# Designing a minibinder against a YdhG-like domain

The surface this binder covers is a stretch of β-strands and adjoining loops on a YdhG-like domain-containing protein from Actinomycetota. It mixes aromatic rings with polar and charged side chains. The binder is a 75-residue miniprotein with three helices.

Target sequence: MAVDSAVADYIAGLPDGRREIVRAVHERIRVEVPELEVRMWTRFIGYGHYHYRYASGREGDWFPVGLTNNKQYVSLYICAADQEGYLAEANAERLGRVSVGKSCIRFRRLDDLDIDVAGELVRRAAHLVAAGRFAM

Starting binder sequence: NEEGLSPEELALLREFRSLKRRMQEIIDRFKSGEGEYEEPDEFMFLYVRARRAFGADNVEFNRLFNEFFDILETQ

Nothing here is measured in a lab: the structures are computed, and each effect is judged by how a prediction model scores the interface. Every mutant is built on and compared with the reference, meaning the best design so far. The first reference is the starting binder, which the model cannot place reliably on the target.

## The binder's second and third helices

E38V, in helix 2, scores below the reference. It trades an acid for a small hydrophobic side chain, but neither version docks reliably, so there are no contacts to explain the drop.

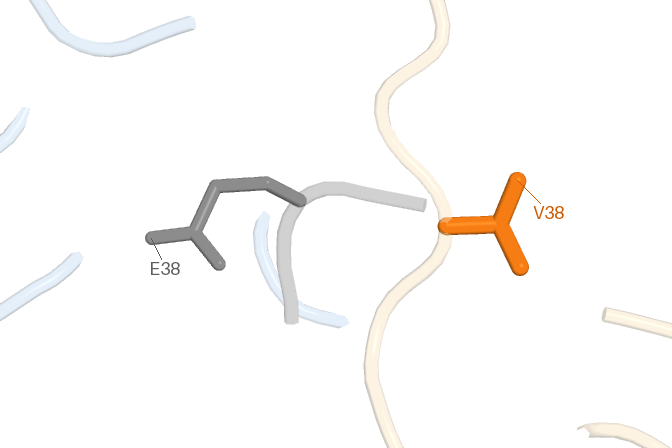
E38V, with the old binder laid onto the new pose and no target residue close enough to draw; close-ups show old side chains in gray, new ones in orange and target residues in blue. Dashes in these pictures mark polar contacts in a single prediction; the description keeps to bonds found in a majority of the models.

F45S/R51N/Q75D is predicted to bind more weakly. Helix 2 gives up a ring and a positive charge, and the binder's tail gains an acid. Placement remains uncertain, and the three effects cannot be separated.

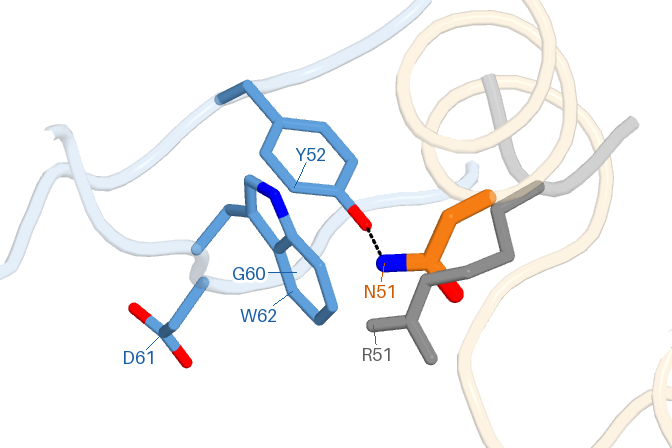
R51N, shown with target Y52, G60, D61 and W62.

E38D/M44N/F45L is inferior by the score. All three substitutions shrink side chains in helix 2, and aspartate and asparagine are relatively poor helix formers. That may contribute, but there is no dependable pose to check it against.

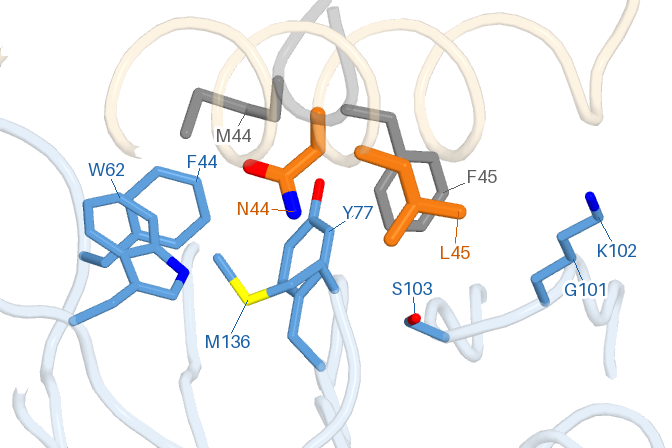
M44N and F45L, shown with target residues including F44, W62, Y77 and M136.

With F69E, predicted binding is reduced. An acid replaces a hydrophobic ring in helix 3, and again the binder has no settled position. The starting design remains the reference.

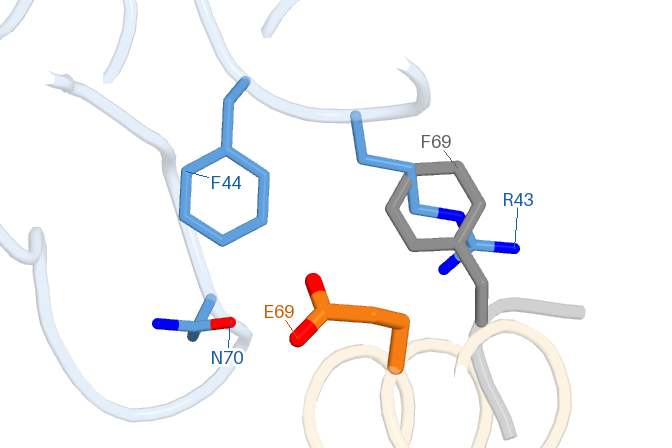
F69E, shown with target R43, F44 and N70.

E73Q is predicted to boost binding by a large margin. The binder now takes a defined position, with its Q73, in helix 3, hydrogen bonding to target R43, T68 and N70 and to the backbone of N69. It also rests against target N70.

Glutamate and glutamine are nearly the same size, but a carboxylate can only accept hydrogen bonds, whereas an amide also donates them. This polar patch probably needs a partner that does both. E73Q is carried forward.

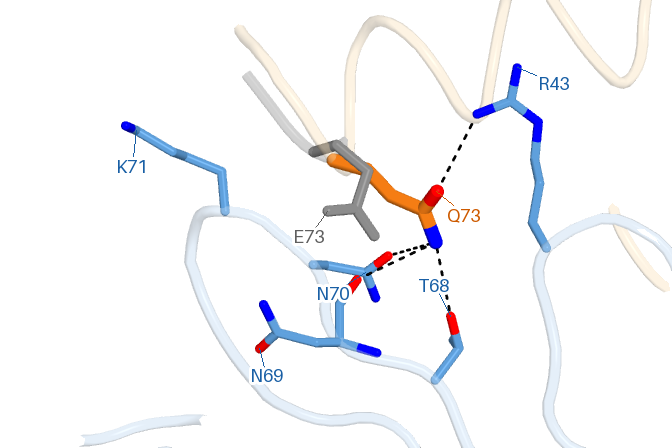
E73Q, with the old binder laid onto the new pose, beside target R43, T68, N69, N70 and K71.

## Around target Y73 and R106

E38Y scores far below the new reference. Binder E38 only grazes target R106, and the tyrosine only grazes target Y73, so the local contacts hardly explain such a loss. Elsewhere, two hydrogen bonds disappear: one from the backbone of binder Y37 to target R106, and one from binder Q73 to target R43. The bulky ring may shift how the whole binder sits.

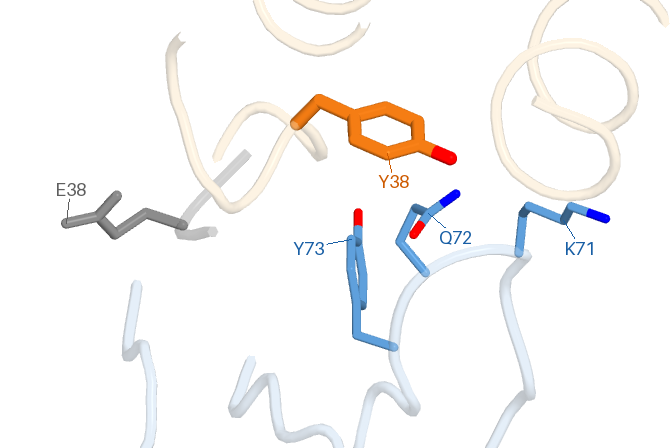
E38Y, with the old binder laid onto the new pose, beside target K71, Q72 and Y73.

Y37F/P40E/F69M is predicted to bind more tightly. Binder Y37 contributes a backbone hydrogen bond to target R106, whereas F37 lies against target S99, V100, G101 and R106. Binder P40 scarcely reaches target Y73 and Y77, while E40 packs against Y73 and hydrogen bonds to it and to S75. Binder M69 covers target R43 and F44, as the phenylalanine does.

Nearby, binder D41 exchanges packing against target C104 for a hydrogen bond to its backbone, and binder M44 loses touch with target W62. Glutamate plausibly suits position 40 because it reaches hydroxyl groups that proline cannot bond with, but no substitution is tested alone. All three enter the reference.

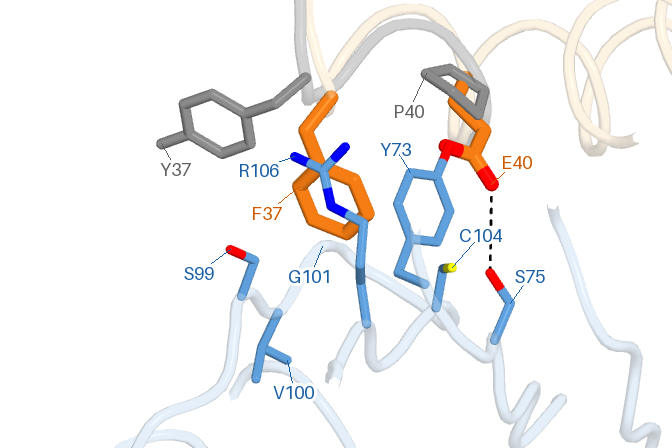
Y37F and P40E, shown with target residues including Y73, S75, S99, G101 and R106.

D41Q is predicted to diminish binding. Both aspartate and glutamine hydrogen bond to the backbone of target K102 and C104 and touch G101, although the glutamine leans on C104 instead of K102. One helical turn away, binder F45 loses its contacts with target Y86, K102 and S103. The longer side chain may hold the helix off this part of the target, and losing a negative charge near K102 and R106 could also matter. D41 stays.

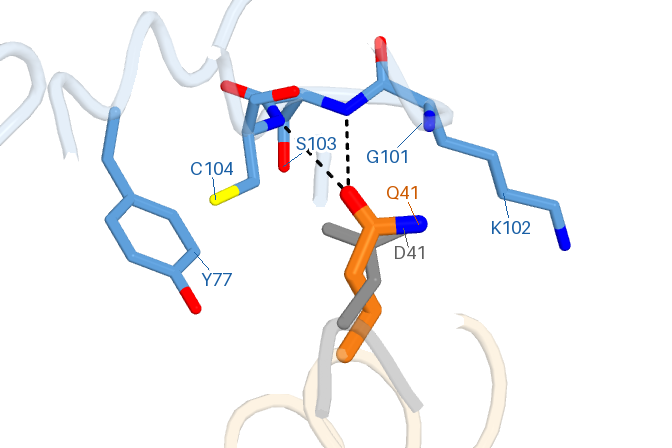
D41Q, shown with target Y77, G101, K102, S103 and C104.

F37D leaves predicted binding essentially unchanged. The ring's packing against target S99, V100 and G101 gives way to a hydrogen bond with S99. The aspartate still touches target R106 and forms a salt bridge with it, as binder D41 now does too. Polar interactions seem to make up for the lost packing, so this site accepts two very different chemistries. The reference keeps F37.

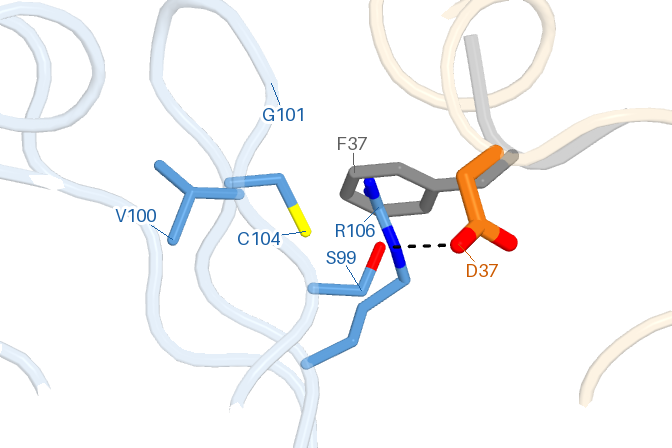
F37D, shown with target S99, V100, G101, C104 and R106.

## The aromatic patch around target W62 and other sites

L19I/E36T/R52F is superior by the score. Binder positions 19, in helix 1, and 36, in a loop, make no lasting contact with the target before or after. Binder R52 lies against target Y52 and Y54 and hydrogen bonds to the backbone of M136. Phenylalanine gives up that bond but nestles among target Y50, Y52, Y54, G60, D61, W62 and F134.

Farther along the helix, binder F37 trades target V100 for Y73. Binder D41 gains a salt bridge to target R106 while losing its contacts with G101 and the K102 backbone. A nonpolar ring among so many aromatic neighbours is the likeliest source of the gain, though the other two substitutions could act through the binder's fold. The trio becomes part of the reference.

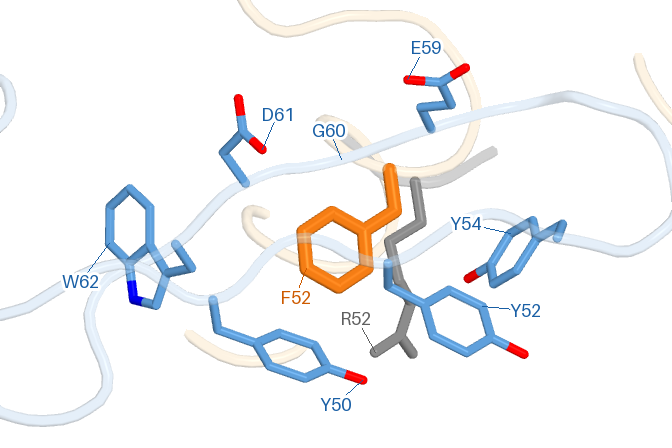
R52F, shown with target residues including Y50, Y52, Y54, D61 and W62.

For E15D/V48A/Q73E, predicted binding is sharply reduced. Binder position 15 stays clear of the target. Binder A48 keeps the valine's contacts with target W62 and M136 and adds Y52. Binder E73 forms a salt bridge with target R43 but loses the glutamine's bonds to T68, N69 and N70. Meanwhile, binder F52 slips away from target Y50, D61 and W62, and binder R51 picks up target W41.

Because E73Q alone gives a large gain, its reversal is the main suspect, though V48A may share the blame. A salt bridge seems a poor exchange for the amide's network.

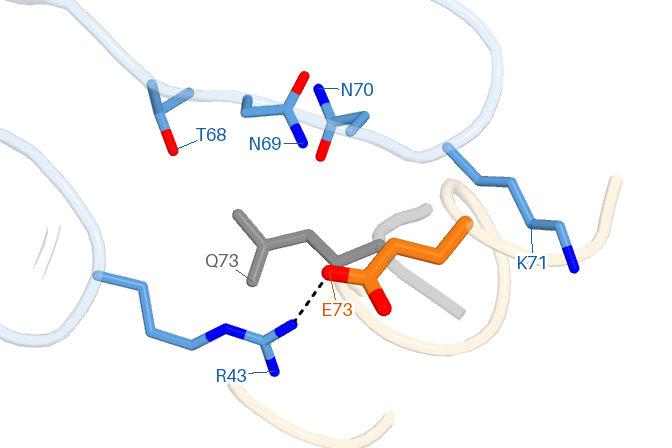
Q73E, shown with target R43, T68, N69, N70 and K71.

F45V scores about level with the reference. Binder F45 rests on target M136, and the shorter valine only brushes it. That contact apparently contributes little in this design, and F45 is retained.

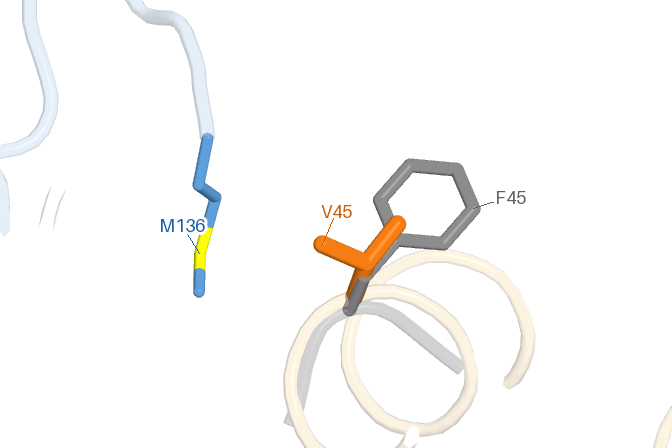
F45V, shown with target M136.

E15I/F52L/L72F is predicted to bind more weakly. Binder position 15 again makes no stable contact. In helix 3, binder F72 does what leucine does, touching target N70 and making a backbone-to-backbone hydrogen bond with K71. Binder L52, however, keeps only target G60 and D61 and loses all its aromatic partners. Elsewhere, the backbone of binder Q75 gains a bond to target K71, and binder E40 stops packing against target Y73.

Leucine is probably too small to span the aromatic patch, although this mutant does not isolate it.

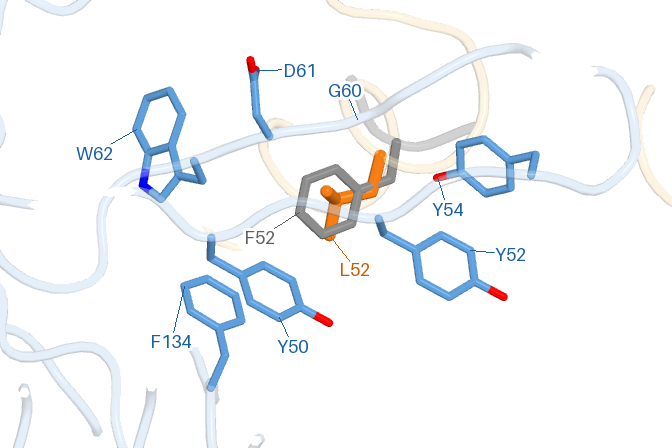
F52L, shown with target residues including Y50, Y52, Y54, W62 and F134.

E15R makes no appreciable difference to predicted binding. The glutamate in helix 1 has no regular partner on the target, and arginine just reaches the edge of target Y54. Tolerating a charge reversal fits a position at the fringe of the interface. E15 stays.

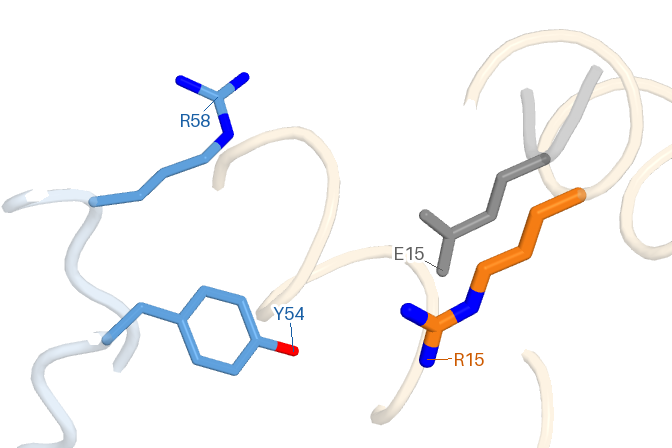
E15R, shown with target Y54 and R58.

E40M/F52Y/A53V is far inferior by the score, and the model can no longer place the binder with confidence. In the reference, binder E40 hydrogen bonds to and packs against target Y73 and forms a salt bridge with R106. Binder F52 fills the aromatic patch, and binder A53 lightly touches target Y54 and R58.

Methionine cannot make that salt bridge, tyrosine brings a hydroxyl that needs room and a partner, and β-branched valine is less at home in a helix than alanine. Any of these could matter, and without a pose the cause stays open.

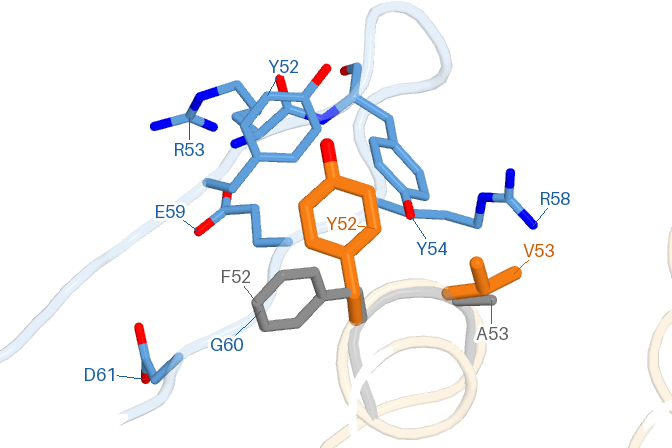
F52Y and A53V, laid onto the earlier design's pose, beside target residues including Y52, Y54, R58 and D61.

With F52W, predicted binding is about the same. Tryptophan keeps contact with target Y50, Y54, G60, D61 and F134, loses Y52 and W62, and adds a hydrogen bond to the D61 backbone. The new bond may offset the lost packing. The reference keeps F52.

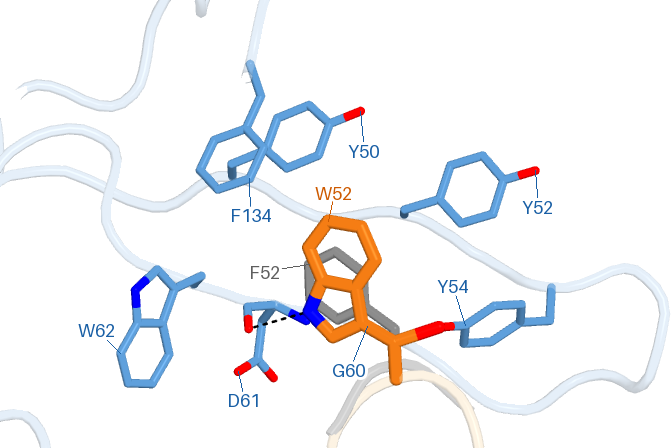
F52W, shown with target residues including Y50, Y52, Y54, D61, W62 and F134.

## What this surface wants from a binder

The best design carries L19I/E36T/Y37F/P40E/R52F/F69M/E73Q. It scores far above the start and has a confidently predicted interface.

Final binder sequence: NEEGLSPEELALLREFRSIKRRMQEIIDRFKSGEGTFEEEDEFMFLYVRARFAFGADNVEFNRLFNEFMDILQTQ

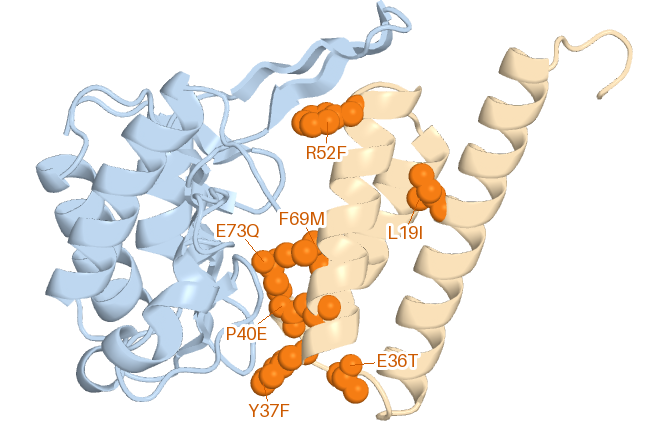
The whole final complex, with the target in pale blue, the binder in pale orange and side chains that differ from the start as orange spheres.

The predictions most clearly favor glutamine at binder position 73, where a neutral amide bonds with target R43, T68, N69 and N70. Around it on helix 3, binder F65 and M69 cover target R43 and F44, D70 pairs with R43, and L72 makes a backbone bond to K71.

On helix 2, they favor phenylalanine or tryptophan at binder position 52, set into the target's aromatic patch. Binder Y47, V48 and R51 pack around target W62, and binder M44 meets target F44 and Y77. Near the start of that helix, the favored design has acids at positions 40 and 41, both pairing with target R106. There is more freedom at binder position 37 (phenylalanine or aspartate), 45 (phenylalanine or valine) and 15 (glutamate or arginine).

In the binder, the predictions argue against glutamate at 73, tyrosine at 38 and glutamine at 41. Valine at 38 and glutamate at 69 also score lower, though only in designs without a reliable pose. Methionine at 40, alanine at 48, leucine or tyrosine at 52 and valine at 53 are suspect too, but each appears only alongside other substitutions.